User: The target is a DUF2283 domain-containing protein: MKIKYHYDSEVDAIAIEIDIKKSDITIELTEHILVDMTNDGKLAGLEILDASEELSKLFNRAVSKEEMKQLLCEIKPESANGYLLQFESPQKKQKAASVLIPLYQSPLASV
The starting nanobody, numbered sequentially along its chain, is: EVQLVESGGGVVQPGGSLRLSCVASRITRYRPSMAWYRQTPGNQRDWLATIMRRRGTFYADSVKGRFTVSRDNAKNTVYLQMNSLRPEDTALYYCRDKFYEYWGQGTLVTVSS

Co-folded model of the target and the binder:
Amino acid sequence: MKIKYHYDSEVDAIAIEIDIKKSDITIELTEHILVDMTNDGKLAGLEILDASEELSKLFNRAVSKEEMKQLLCEIKPESANGYLLQFESPQKKQKAASVLIPLYQSPLASV
Amino acid sequence: EVQLVESGGGVVQPGGSLRLSCVASRITRYRPSMAWYRQTPGNQRDWLATIMRRRGTFYADSVKGRFTVSRDNAKNTVYLQMNSLRPEDTALYYCRDKFYEYWGQGTLVTVSS
Repeated sequence: MKIKYHYDSEVDAIAIEIDIKKSDITIELTEHILVDMTNDGKLAGLEILDASEELSKLFNRAVSKEEMKQLLCEIKPESANGYLLQFESPQKKQKAASVLIPLYQSPLASV
Repeated sequence: EVQLVESGGGVVQPGGSLRLSCVASRITRYRPSMAWYRQTPGNQRDWLATIMRRRGTFYADSVKGRFTVSRDNAKNTVYLQMNSLRPEDTALYYCRDKFYEYWGQGTLVTVSS
């Protein structure tokens, strides 16, 4: 997927934009991870708050704000409703990944 | 193509209040993260407050408790409510789109007796 990654070091937040013109709703996956979705259920954007702490969990080590500025980010469809979110630290030659399942709660899914 | 226009600056006495506005033109459904800065002559622009695209407000320690940032997404407008103003708050105030790096032209605030 074509994305734009931005780390805001003043507030320690990541913003990722995929298809911002089509963003319709926002889903809170956690208190720190917000997902923007299109009205047809596709990923449009992502915000990660407390980003250095969240990325430190993902990399299983401390990630400084300076390293956050240099991270590479890639998002790939993993399934019909799931996405692989991958970060790469060129400084440490390390990758870390997580699967995002932005659970759009349709009436059928809420049971 | 996006243009940011600040307004609401002026002259106010110490202890007074002002509300600044930042209107973004030509923004469609995108709701950018917006920030306020101020600048005095001969100095760098100082960050004051940020309002995230969906959630979260953040403040510099120098203005926390006195300034409040908010937004009206229907009007593509971000506000900075400034209370308990002091002479050291005299500056040119800018809004900024943090994602695409657009700046407004600024609005002057003067706090004097």

Reply: All structures and binding effects here are computed predictions, not measurements.

User: What does Y100R do in the nanobody's CDR3?

Reply: It is predicted to destabilize the complex. Tyr100 only grazes the target's Lys4, Glu17 and Ile20, and with arginine the binder has no reliable placement. Those light contacts don't explain the loss. The starting design remains the parent.

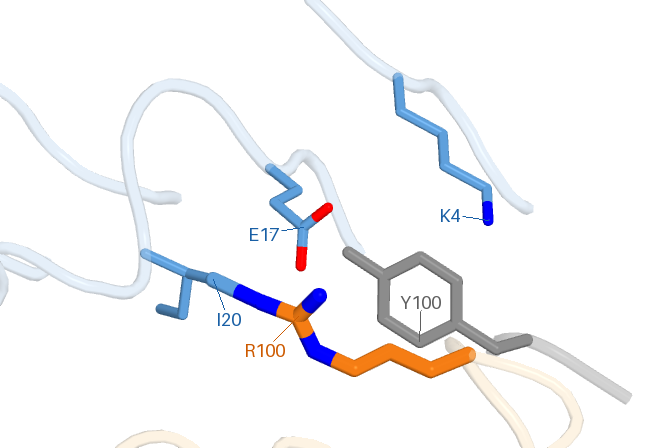
Y100R near target Lys4, Glu17 and Ile20, with the old side chain gray, the new one orange and target residues blue. The close-ups each come from a single predicted structure, whose polar contacts are dashed; the description keeps to bonds found in a majority of the models.

User: And R29L in CDR1?

Reply: The modelled interaction is essentially unchanged. Arg29 forms a salt bridge with target Asp24, whereas leucine just brushes Lys21. The bridge may be dispensable, or offset by new packing of binder Tyr30 and Pro32. The parent stays.

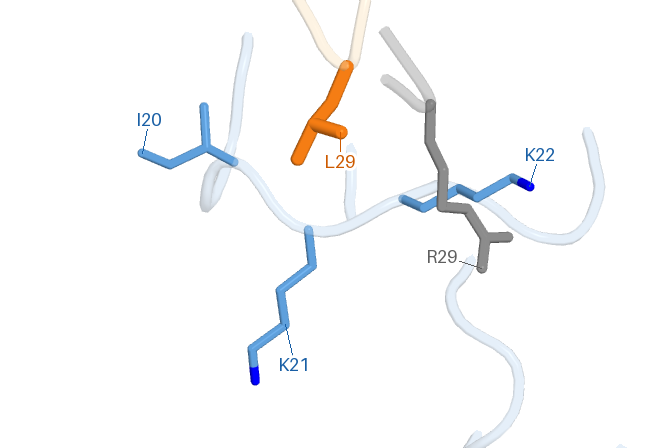
R29L near target Ile20, Lys21 and Lys22, with the old binder laid onto the new pose.

User: What about M52R/R54K in CDR2?

Reply: The calculation disfavors this candidate. In the parent, Met52 packs against target Ala13, Glu47 and Leu49, while Arg54 hydrogen-bonds to Thr26 and rests on Leu34. The candidate's pose is uncertain, and neither replacement can be singled out. Both are dropped.

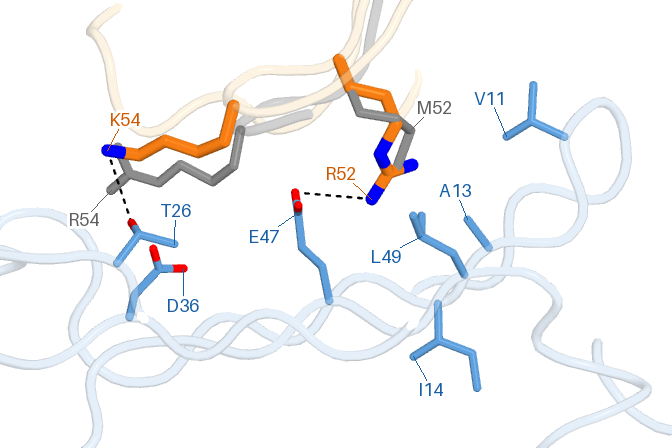
M52R/R54K among target Ala13, Thr26, Asp36, Glu47 and Leu49.

User: How does S33V/R54H fare?

Reply: It is predicted to stabilize the complex and becomes the parent. His54 still lies against target Thr26, trading arginine's hydrogen bond there for one to Asp36 and a backbone bond to Glu47. In CDR1, Ser33 skims target Glu47 and Val33 skims Ala15. The contacts suggest that the compact, polar ring fits well, but its effect isn't isolated from valine's.

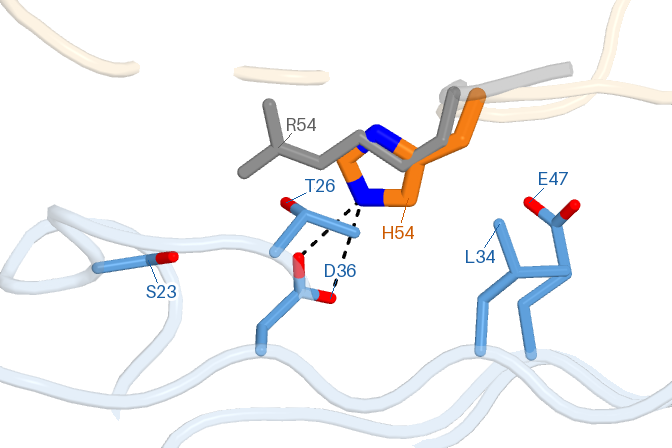
R54H beside target Thr26, Leu34, Asp36 and Glu47.

User: What happens with R55V/K98D?

Reply: The modelled interaction gets much weaker, so the parent stays. Arg55 in CDR2 forms a salt bridge with target Glu28, and Lys98 in CDR3 pairs with Asp8 and Glu10. No dependable pose emerges without them. Aspartate plausibly repels those acids, though either replacement could be responsible.

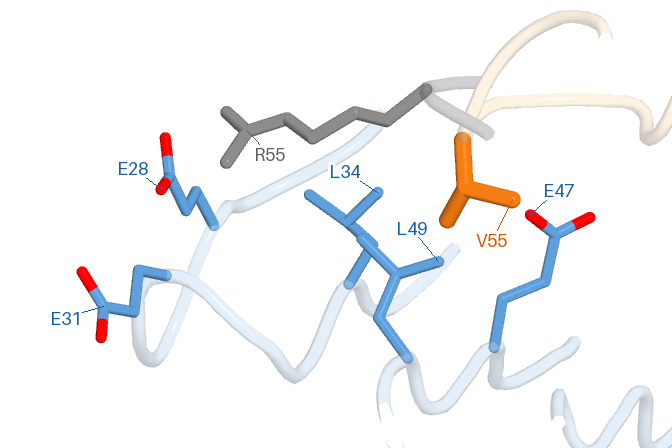
R55V near target Glu28, Glu31, Leu34, Glu47 and Leu49.

User: And P32Y in CDR1?

Reply: This candidate is favored by the calculation and becomes the parent. Pro32 makes no lasting contact, while tyrosine reaches target Glu17 and packs against it. Binder Tyr30 also gains packing and a hydrogen bond at target Ser23. The larger ring probably covers strand surface that proline leaves unused.

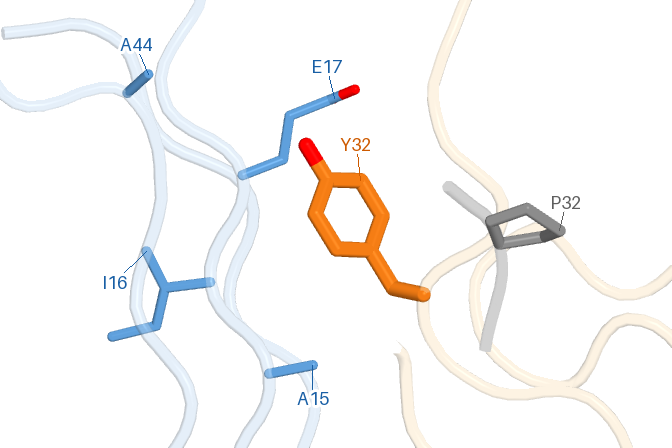
P32Y beside target Ala15, Ile16, Glu17 and Ala44.

User: What does Y32H/F99Y do?

Reply: It is predicted to destabilize the complex greatly and is discarded. His32 packs on target Ala15 instead of Glu17, and binder Tyr30 loses its hold on Ser23. In CDR3, Tyr99 keeps phenylalanine's packing and adds hydrogen bonds to the backbone of target Lys4 and Glu17. Added bonds evidently don't guarantee a gain, though the cost can't be assigned to one replacement.

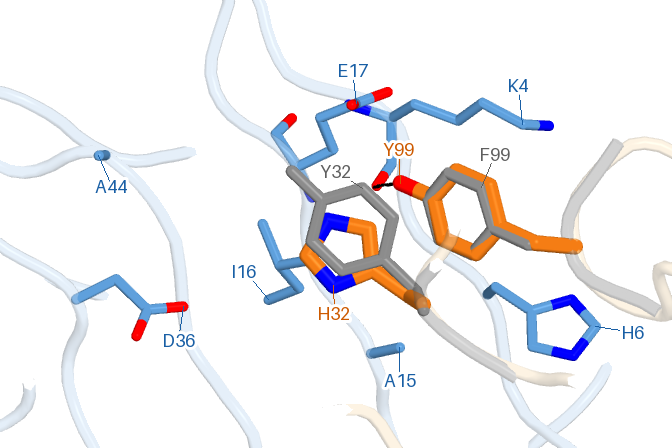
Y32H/F99Y among target Lys4, His6, Ala15, Glu17 and Asp36.

User: How about F99L?

Reply: The modelled interaction gets weaker. Phe99 spans target Lys4, His6, Ala15 and Glu17, but the smaller leucine covers only Lys4 and His6. Binder Tyr32 gains a hydrogen bond to target Asp36 and packing on Gly45, apparently too little to compensate. The parent keeps phenylalanine.

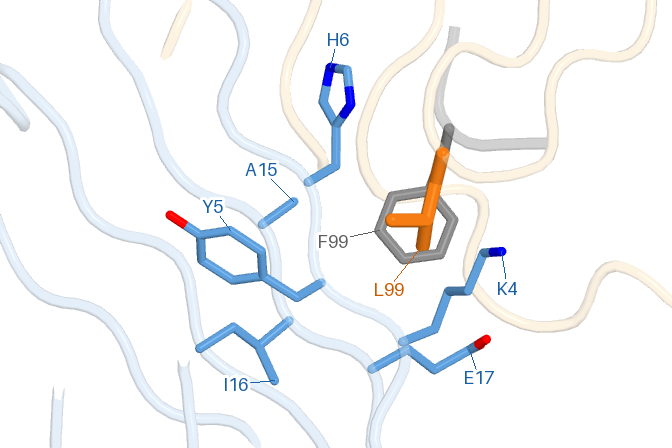
F99L near target Lys4, Tyr5, His6, Ala15 and Glu17.

User: What is the effect of M52K?

Reply: The calculation strongly disfavors it, and methionine stays. Met52 lies against target Ala13 and Glu47, whereas the lysine candidate has no trustworthy pose. Together with the arginine candidate, this suggests that the site prefers an uncharged, hydrophobic side chain despite the neighboring acid.

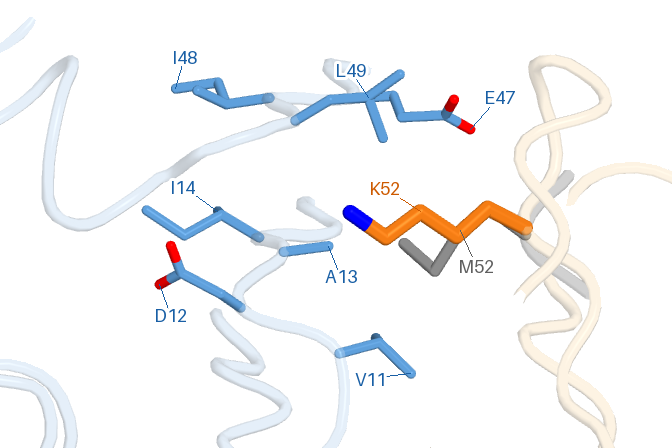
M52K near target Val11, Ala13, Glu47 and Leu49, with the variant laid onto the earlier design's pose.

User: And K98F?

Reply: It is predicted to destabilize the complex severely and is dropped. Lys98 forms salt bridges with target Asp8 and Glu10, and with phenylalanine the binder's position becomes uncertain. A bulky ring that can't donate hydrogen bonds probably suits this acidic patch poorly.

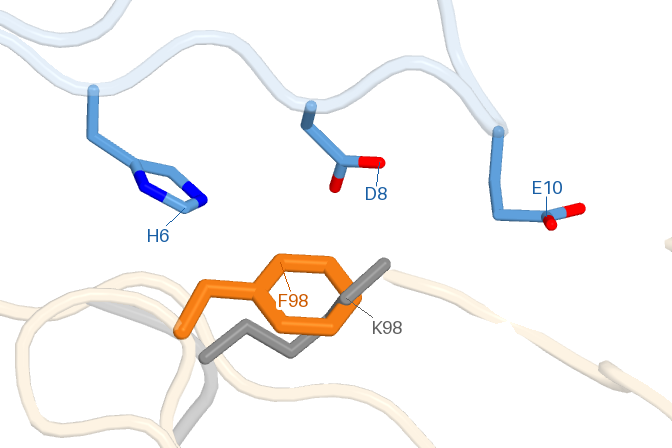
K98F beside target His6, Asp8 and Glu10.

User: What comes of V33P/R55S?

Reply: The modelled interaction gets far weaker, leaving the parent in place. Ser55 makes no persistent contact, giving up arginine's salt bridge to target Glu28, backbone bond to Glu47 and packing on Leu49. Pro33 packs on target Ala15, which valine only brushes, while binder Tyr30 leaves Ser23. Either replacement could carry the cost.

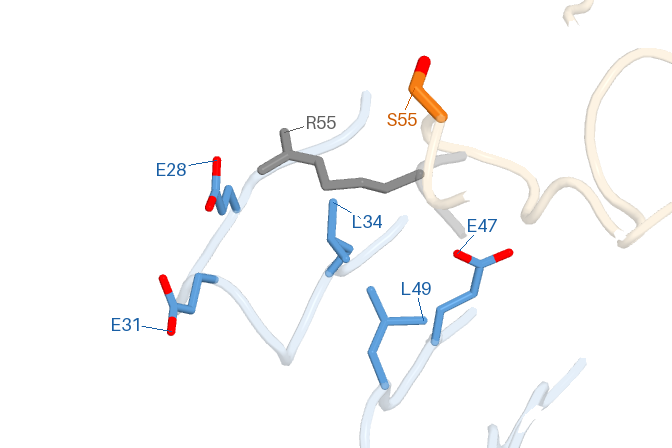
R55S near target Glu28, Glu31, Leu34, Glu47 and Leu49.

User: How does Y32R/G56A do?

Reply: It is heavily disfavored by the calculation and isn't kept. Tyr32 packs on target Glu17, and Gly56 in CDR2 lightly touches Glu47 and Leu49. The candidate can't be placed with confidence. Losing the useful aromatic ring is a plausible cause, but alanine's part is unresolved.

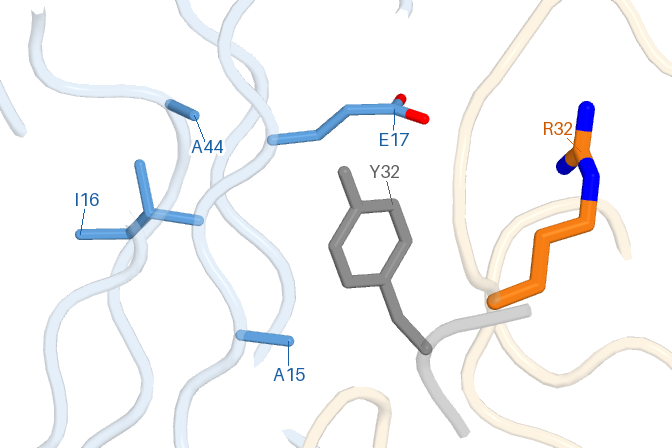
Y32R near target Ala15, Ile16, Glu17 and Ala44.

User: What about Y30Q/T50K?

Reply: The pair is predicted to destabilize the complex greatly, so the parent stands. Tyr30 holds target Ser23, and Thr50 in CDR2 packs on Val11. No reliable pose results from replacing them. A long, charged lysine may fit poorly against valine, although glutamine could also contribute.

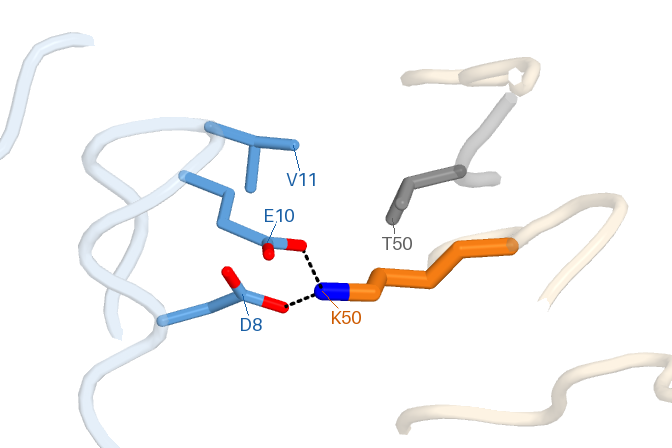
T50K beside target Asp8, Glu10 and Val11.

User: And Y30N/G56R/F99L?

Reply: The modelled interaction gets stronger, making this the parent. Asn30 gives up target Ser23 and hydrogen-bonds to Glu17, including a backbone bond. Arg56 packs on Leu49, which glycine hardly reaches. Leu99 lies on Lys4, Tyr5 and His6, releasing Ala15 and Glu17. Binder Tyr32 again bonds to target Asp36, while Arg55 loses its salt bridge to Glu28. Since F99L alone is disfavored, the gain presumably depends on one or both of its companions.

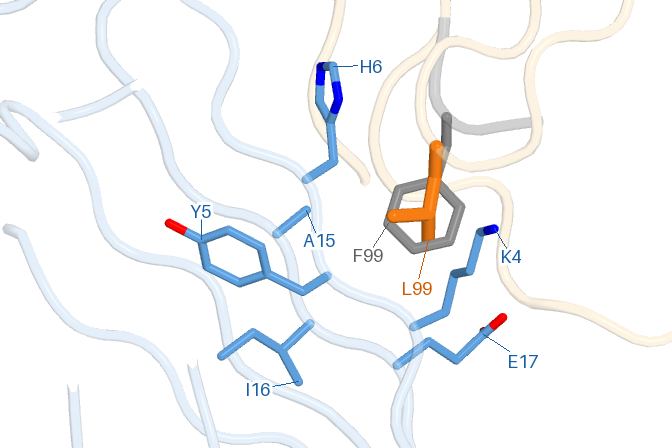
F99L near target Lys4, Tyr5, His6, Ala15 and Glu17.

User: What does K98N do?

Reply: The calculation favors it, and it becomes the parent. Asn98 keeps the backbone bond and packing at target His6, exchanging lysine's salt bridges with Asp8 and Glu10 for a hydrogen bond to Asp8. Binder Val33 moves from His6 onto Asp8. Considering the aspartate and phenylalanine candidates too, the site seems to need a hydrogen-bond donor more than a positive charge.

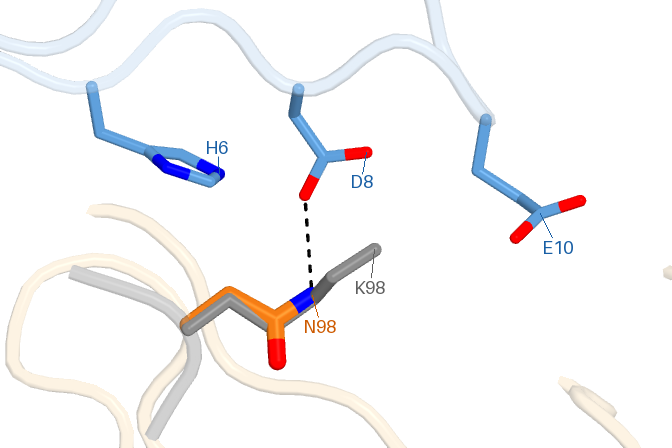
K98N beside target His6, Asp8 and Glu10.

User: And V33P on this parent?

Reply: It is predicted to destabilize the complex sharply, so valine stays. Val33 packs on target Asp8, while Pro33 sits on Ala15, and binder Asn30 loses its hydrogen bonds to Glu17. Proline's rigid backbone may distort CDR1, since both Pro33 candidates lose contacts at position 30. The earlier loss with V33P/R55S therefore needn't come from serine.

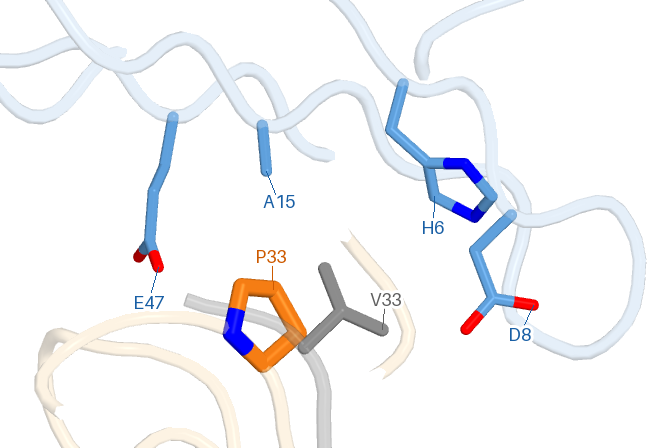
V33P among target His6, Asp8, Ala15 and Glu47.

User: Which design is best overall?

Reply: The one carrying Y30N/P32Y/S33V/R54H/G56R/K98N/F99L, whose modelled interaction is far stronger than the starting design's and whose interface is confidently predicted: EVQLVESGGGVVQPGGSLRLSCVASRITRNRYVMAWYRQTPGNQRDWLATIMRHRRTFYADSVKGRFTVSRDNAKNTVYLQMNSLRPEDTALYYCRDNLYEYWGQGTLVTVSS

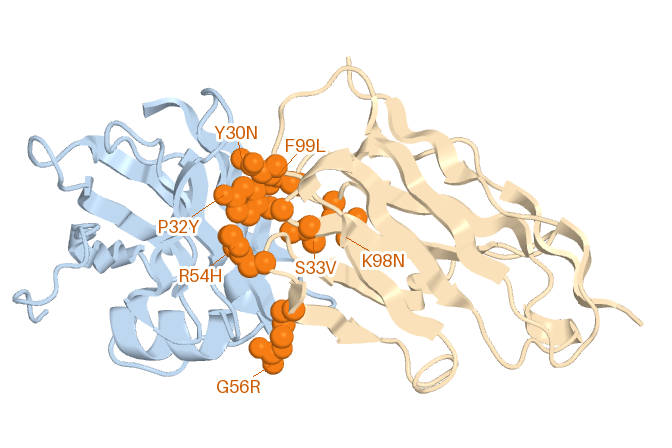
The final complex, with the target pale blue, the binder pale orange and side chains that differ from the start as orange spheres.

User: What does this target want from a binder?

Reply: The predictions favor hydrogen-bond donors facing its acids, with hydrophobic packing alongside. In CDR1, that means tyrosine at 32 lying across the target's strands and bonding to Asp36, with Asn30 at Glu17 and Val33 at Asp8. In CDR2, hydrophobic Met52 covers target Ala13, Glu47 and Leu49, Arg53 and His54 engage Asp36, and Arg56 rests on Leu49. Binder Thr50 and Phe58 pack on target Val11. In CDR3, a small neutral donor at 98 meets target His6 and Asp8, Leu99 packs on Lys4 through His6, and Tyr100 reaches Lys4 and Glu17.

Only Tyr32 and Asn98 are favored as single replacements, and leucine at 99 is favored only in combination. The calculations argue against positive charge at 52, proline at 33, phenylalanine at 98 and arginine at 100. Aspartate at 98, lysine at 50, and histidine or arginine at 32 are suspect but appear only in pairs. Although this surface is acidic, the predictions favor side chains that fit each site over simply adding positive charge.